A tryptophan on a loop, together with a nearby tyrosine and proline, marked the binding site on the target, a pyridoxamine 5'-phosphate oxidase N-terminal domain-containing protein from Actinomycetes. The site also held many arginines and lysines and a helical patch of leucines. All structures and changes in binding described here were computed, not measured.

Target sequence: MTTLDRLSAEKYILLTTFRKDGRAVPTPVWSVRDGEALAVWTRADSGKVKRIRRNGDVTVAPCDVRGRPHGAEVPAHATIYGNGDTGRVRDLLKHKYRLLGRLSLLGSRLRRGEGGTVGIRLTLAEGQG

Starting design, a 90-residue minibinder: GEEEEESEEDEAEDRREFRREIIPIVFNELLEAFDEKVAAKGAKKLSKKAAKLDAYIMSQFFEFMENPDEVSSEILDEFEKQIRKAIADL

In silico complex, binder last:
Amino acid sequence: MTTLDRLSAEKYILLTTFRKDGRAVPTPVWSVRDGEALAVWTRADSGKVKRIRRNGDVTVAPCDVRGRPHGAEVPAHATIYGNGDTGRVRDLLKHKYRLLGRLSLLGSRLRRGEGGTVGIRLTLAEGQG
Amino acid sequence: GEEEEESEEDEAEDRREFRREIIPIVFNELLEAFDEKVAAKGAKKLSKKAAKLDAYIMSQFFEFMENPDEVSSEILDEFEKQIRKAIADL
């Protein structure tokens, strides 16, 4: 079983991005497998997106519902999806998370924050397969 | 100094970002627990009580996300406790 397989099976992962001075900023995120990568969907104006646009070198770890990690950090490279892929990732996530399914039934509640949403592609640095 | 103030602002910003991610996770878990309870009852239609609880959970999600900075860990924990009790009572 690959590292991607194990992380893909997790309900929540802890995505750690870095400030310019190197300080780590861990955030729990929702994820779904997208081919040979993990995909995340989030607010376009979030701090994690700003940090990734500056530095795409991140780590991921499995975590609990309070964001506490329960496994080793795995190095990854984060890139921002274009609009079409962002929509596709959002639709994949609707099938994994009950809240997103409810929000989909309610319509336009899927947009969050100024500037809409973006998808993030996480390519694991090692153990991909 | 100036570096300490910037660091405190960064830490506050990071805590706010973390909070904004935790609220949807807690609500997702509550909706899963709700769905599991409803499925375990085997009912073909959602009872009136269950439908009201589902709608209430969703209304509270939107309310919490309107002002996430005001949703402390204590508020979220108490809300989760209350909703899990309501789910158990279905």
């Amino acid at each position: 079983m690959t590292t991607l397989d194990r992380l893909s099976a997790e309900k929540y992962i802890l995505l750690t991005t870095f400030r310019k001075d190197g300080r780590a900023v861990p955030t729990p995120v929702w994820s779904v497998r997208d081919g040979e990568a993990l995909a995340v969907w989030t607010r376009a104006d979030s701090g994690k997106v700003k940090r990734i646009r500056r530095n795409g070198d991140v780590t991921v770890a499995p975590c609990d519902v309070r964001g506490r990690p329960h496994g080793a950090e795995v190095p990854a490279h984060a890139t921002i999806y274009g609009n079409g892929d962002t929509g596709r990732v959002r639709d994949l996530l609707k099938h994994k998370y009950r809240l997103l399914g409810r929000l989909s039934l309610l319509g336009s509640r899927l947009r969050r924050g100024e500037g809409g949403t973006v998808g993030i592609r996480l390519t694991l640095a090692e153990g991909q397969g | 100094g100036e570096e300490e103030e910037e660091s405190e602002e960064d830490e506050a910003e990071d805590r706010r970002e973390f909070r904004r991610e935790i609220i949807p996770i807690v609500f997702n878990e509550l909706l899963e627990a709700f769905d599991e309870k409803v499925a375990a009852k085997g009912a073909k239609k959602l009872s009136k009580k269950a439908a009201k609880l589902d709608a209430y959970i969703m209304s509270q999600f939107f309310e919490f996300m309107e002002n996430p900075d005001e949703v402390s860990s204590e508020i979220l924990d108490e809300f989760e406790k209350q909703i899990r009790k309501a789910i158990a009572d279905l």

The binder's first helix made most of the contacts, running from the target's Arg19 past Pro28, Trp30 and Tyr12 to Arg98. Its second helix covered the leucines, and its third reached the target's Arg66. Each trial was compared with the best design so far, called the reference.

With D10Y and I25Y in place in trial 1, the binder was predicted to bind far worse. Binder Asp10 had formed salt bridges with target Arg19 and Arg23, whereas tyrosine only grazed Arg19. Binder Ile25 had rested against target Tyr12, Pro28, Trp30 and Val65; tyrosine traded Val65 for Val29 and added hydrogen bonds to Tyr12 and Pro28. Elsewhere, binder Glu13 lost its salt bridge to target Arg19, and binder Asn28 its hydrogen bond to target Tyr12. The bulky rings may have displaced their neighbours, but neither swap could be blamed alone.

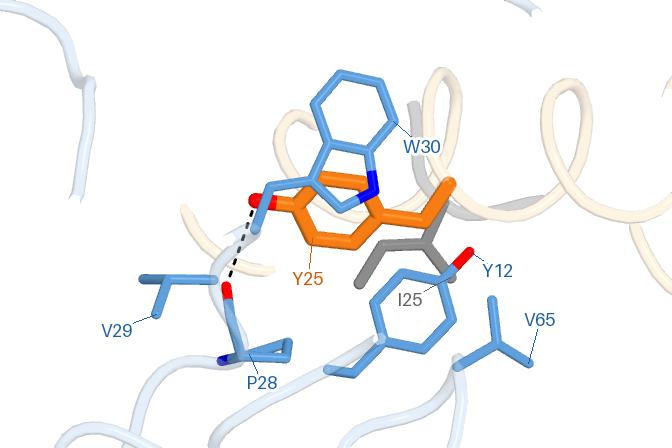
The I25Y swap with target Tyr12, Pro28, Val29, Trp30 and Val65, showing the old side chain in gray, the new one in orange and target residues in blue. Throughout, dashed lines are the polar contacts of just the one model drawn; the text follows the consensus of the predictions, so the two can differ.

In trial 2, I25A was computed to be equivalent to the reference. Alanine gave up target Pro28, Trp30 and Val65 but stayed against Tyr12 and hydrogen-bonded to it through the backbone. Binder Val26 also met target Arg66. These gains may have offset the loss of the isoleucine's hydrophobic surface.

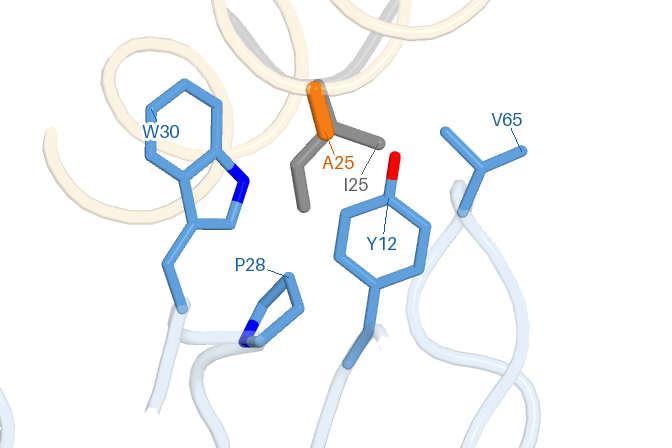
The I25A swap with target Tyr12, Pro28, Trp30 and Val65.

Trial 3 made the swap D10G, and the predicted outcome for binding was essentially no change. Glycine kept the backbone hydrogen bond to target Arg19 but lost the salt bridges to Arg19 and Arg23. Losing those bridges was therefore unlikely to explain trial 1 by itself.

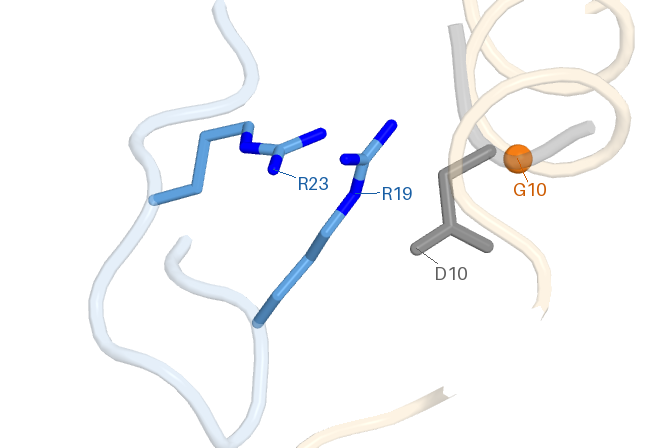
The D10G swap with target Arg19 and Arg23.

Incorporating I25N in trial 4 was predicted to boost affinity. Asparagine remained against target Tyr12 and Val65 and added hydrogen bonds to Trp30 and the Val65 backbone. The backbone bond to Tyr12 and the contact between binder Val26 and target Arg66 also appeared, but alanine had gained both without benefit. The advantage thus probably came from a compact amide that satisfied polar groups among hydrophobic side chains. This design became the reference.

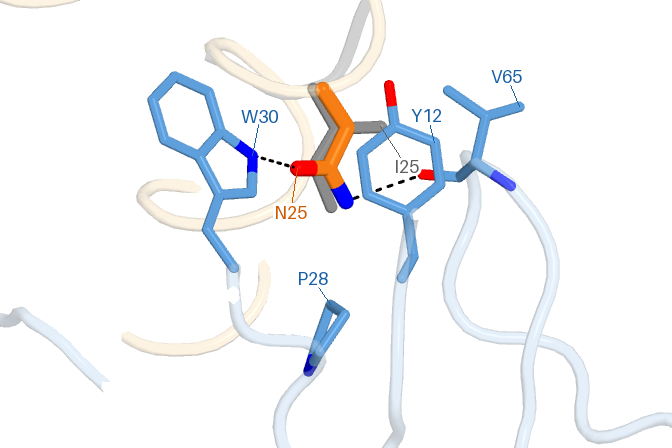
The I25N swap with target Tyr12, Pro28, Trp30 and Val65.

With E5D in place in trial 5, the binder was expected to bind about as well as the reference. The swap shortened an acid in the binder's opening loop, where neither version held a lasting contact with the target.

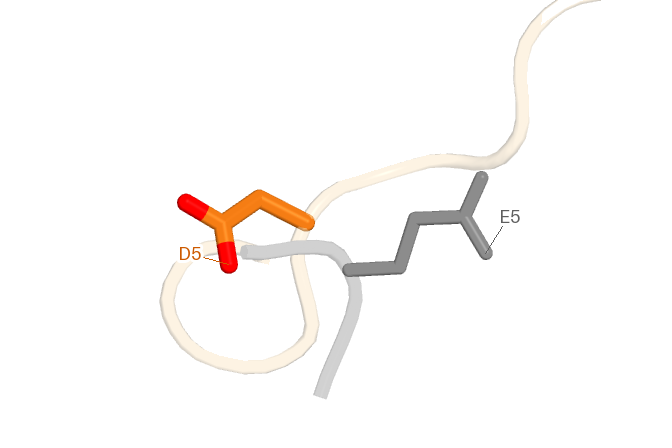
The E5D swap, with no target residue close enough to draw.

In trial 6, E63A came out level with the reference in predicted binding. Neither glutamate nor alanine at this second-helix position engaged the target steadily, so removing the charge broke no interface pairing.

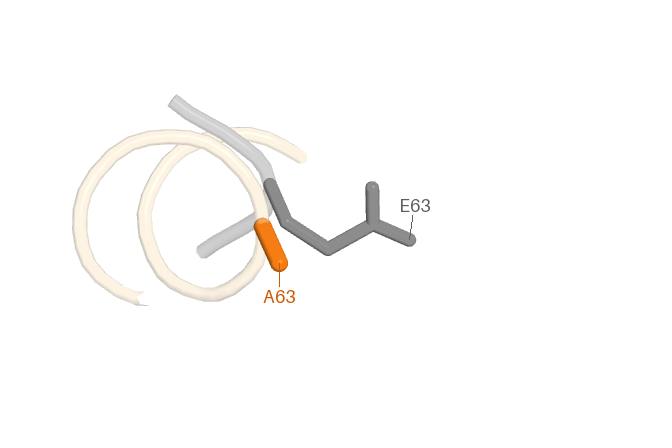
The E63A swap, with no target residue within drawing range.

Trial 7 introduced I22F into the first helix, and modelled binding stayed about the same. Isoleucine had touched target Pro28 and Arg66, while phenylalanine lay against Val65 and Arg66. Binder Asn25 gained a hydrogen bond to the target's Pro28 backbone, but binder Val26 lost target Arg66. The ring appeared to redistribute contacts without a net gain.

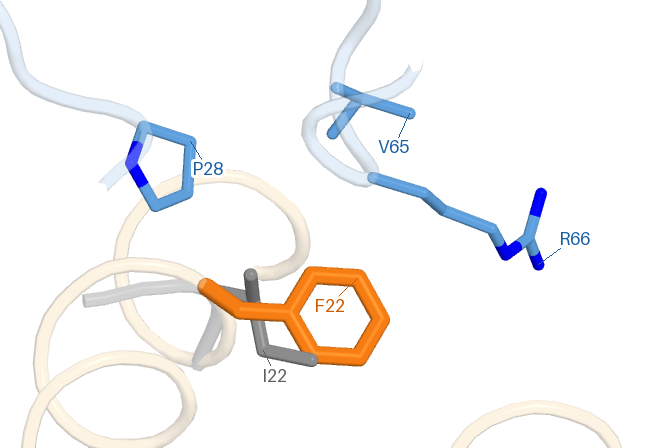
The I22F swap with target Pro28, Val65 and Arg66.

Incorporating L31Y in trial 8 was not predicted to alter affinity. This first-helix leucine had lain against target Arg98, Leu99 and Arg102. Tyrosine retained Leu99 and Arg102, and binder Met58 picked up target Leu106, plausibly an even exchange.

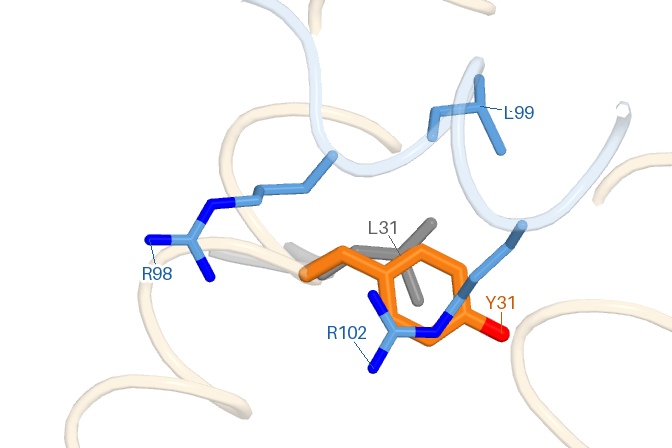
The L31Y swap with target Arg98, Leu99 and Arg102.

With E32Q and D35E in the first helix in trial 9, the binder was modelled as binding much as before. Binder Gln32 replaced a salt bridge and close packing against target Lys11 with a hydrogen bond, and left Arg98. Binder Glu35 preserved the aspartate's bridges to target Arg98 and Arg102. Both swaps kept their polar partners, which may explain why the pair was tolerated.

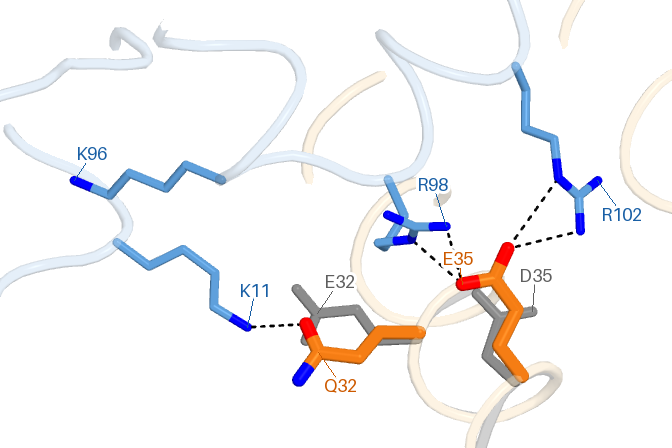
The E32Q and D35E swaps with target Lys11, Lys96, Arg98 and Arg102.

In trial 10, D14W roughly matched the reference in computed binding. The first-helix aspartate had paired with target Arg19 and Arg51 and touched Val25, whereas tryptophan found no stable partner. The contacts did not explain why this loss cost so little.

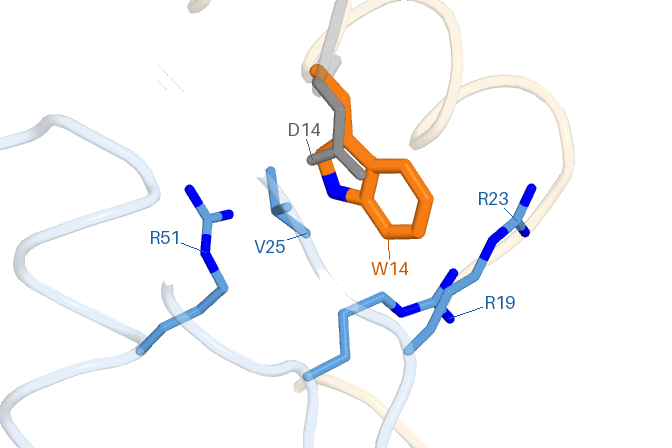
The D14W swap with target Arg19, Arg23, Val25 and Arg51.

Trial 11 combined V26Q and E80G, and the predicted outcome was no real change. Binder Gln26, in the first helix, hydrogen-bonded to target Arg66 where valine had only leaned on it, while Gly80 in the third helix gave up a salt bridge to the same arginine. The effects may have cancelled, or both may have been small.

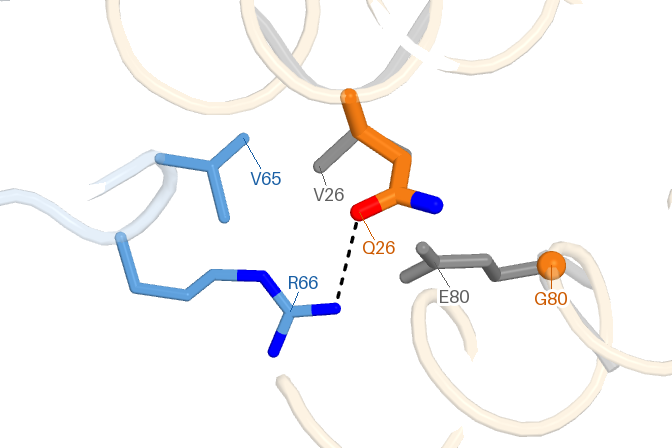
The V26Q and E80G swaps with target Val65 and Arg66.

Incorporating E21H and F34E into the first helix in trial 12 was predicted to raise affinity. Binder Glu21 had touched target Pro28 and formed a salt bridge with Lys48. Histidine hydrogen-bonded to that lysine instead and settled against target Thr27, Pro28, Val29 and Lys48. Binder Phe34 had only brushed target Arg102, whereas glutamate formed a salt bridge with it. Binder Asn25 also gained a hydrogen bond to the target's Pro28 backbone. The ring's broader fit along the strand, the new charge pair or both could have been responsible. Both swaps joined I25N in the new reference.

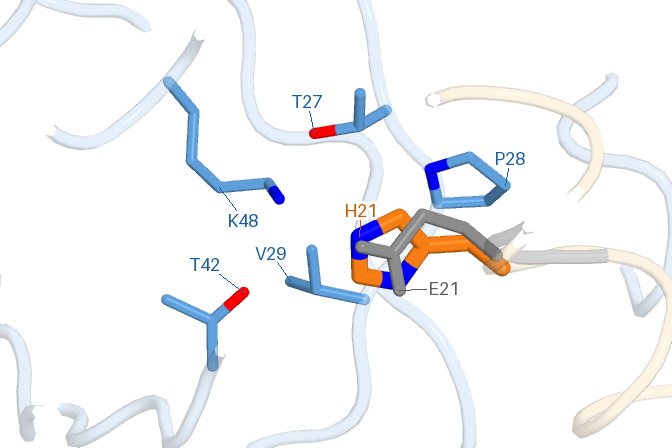
The E21H swap with target Thr27, Pro28, Val29, Thr42 and Lys48.

With E32M and L76A in place in trial 13, the binder was predicted to bind worse. Binder Met32 still touched target Lys11 but lost the glutamate's salt bridge to it and the contact with Arg98. Position 76, in the binder's third helix, merely skimmed target Arg66 before and after. Contacts shifted elsewhere too, with binder Val26 leaving target Arg66. Since glutamine at 32 had been tolerated in trial 9, Lys11 may have needed a polar partner there more than a charge, although a contribution from L76A could not be excluded.

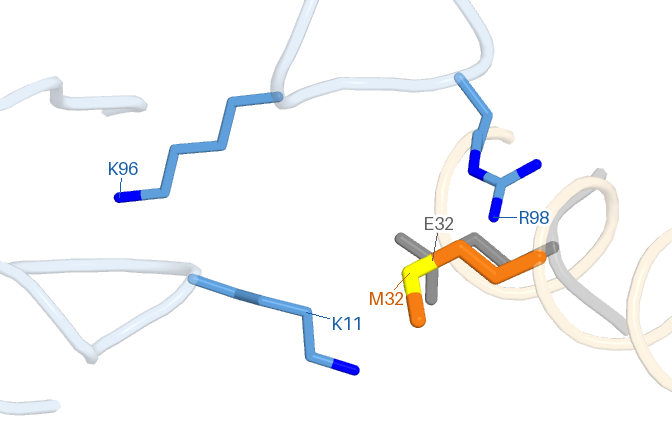
The E32M swap with target Lys11, Lys96 and Arg98.

In trial 14, E17D was computed to be on a par with the reference. The first-helix glutamate had reached target Thr27, the Gly47 and Lys48 backbone, and the charges of Lys48 and Arg51. The shorter aspartate kept only the Lys48 salt bridge, a loss that left the unchanged outcome unexplained.

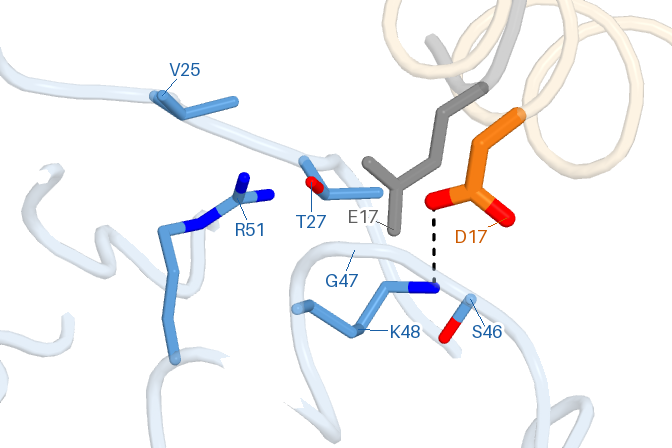
The E17D swap with target Val25, Thr27, Ser46, Gly47, Lys48 and Arg51.

Trial 15 made the swaps E6L and K81A, and expected binding stayed about the same. Neither position, in the binder's opening loop and third helix respectively, had a persistent target contact before or after.

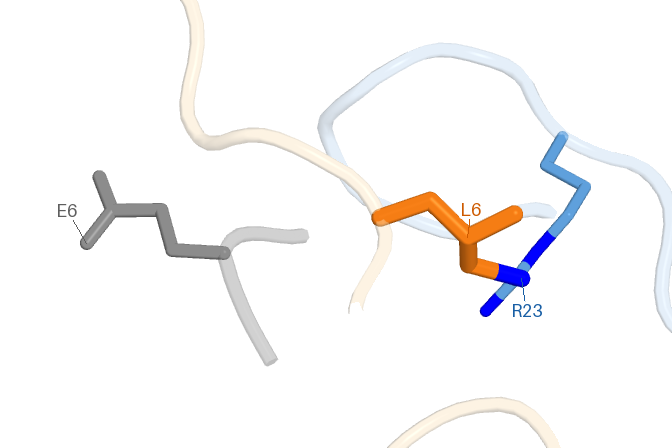
The E6L swap with target Arg23, the old binder superimposed on the new pose.

Incorporating G1N in trial 16 was predicted to leave affinity essentially unaltered. The binder's terminal glycine had made only glancing contact with target Lys20, and asparagine made none that lasted.

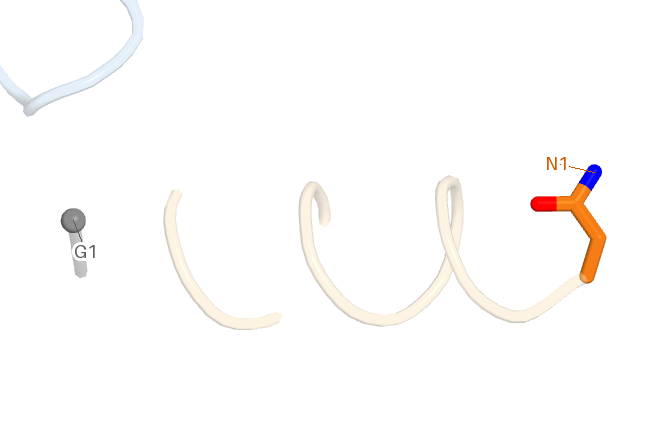
The G1N swap, with the old binder superimposed on the new pose and no target residue near enough to draw.

The best design overall came from trial 12 and carried E21H, I25N and F34E. It was predicted to bind better than the starting design, and its interface was modelled with confidence.

Final sequence: GEEEEESEEDEAEDRREFRRHIIPNVFNELLEAEDEKVAAKGAKKLSKKAAKLDAYIMSQFFEFMENPDEVSSEILDEFEKQIRKAIADL

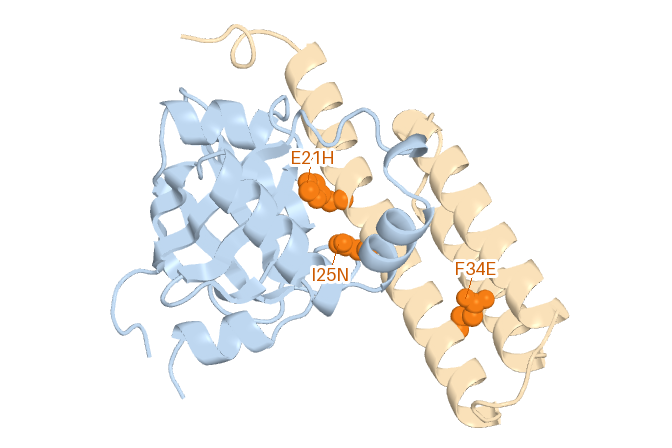
The whole final complex, with the target in pale blue, the binder in pale orange and side chains that differ from the start as orange spheres.

Overall, the predictions favored an acidic first helix with polar side chains fitted to the region around the target's Trp30. The clearest preference was for asparagine at binder position 25, hydrogen-bonded to that tryptophan and the nearby target backbone. Histidine at 21, against the target's Thr27 to Val29 strand, and glutamate at 34, facing target Arg102, were favored as a pair. Position 32 appeared to suit a polar partner for target Lys11. Binder Asn28 and Glu29 bonded to target Tyr12, and the hydrophobic Met58, Phe61 and Phe62 of the binder covered the target's leucines, although none of these was varied.

Not every salt bridge mattered equally, as the binder's acids at 10 and 14 could each be removed without predicted cost. Larger rings at 22 or 31 and swaps away from the interface brought no computed gain. The combinations to avoid were tyrosines at 10 and 25, which gave a large predicted loss, and methionine at 32 with alanine at 76.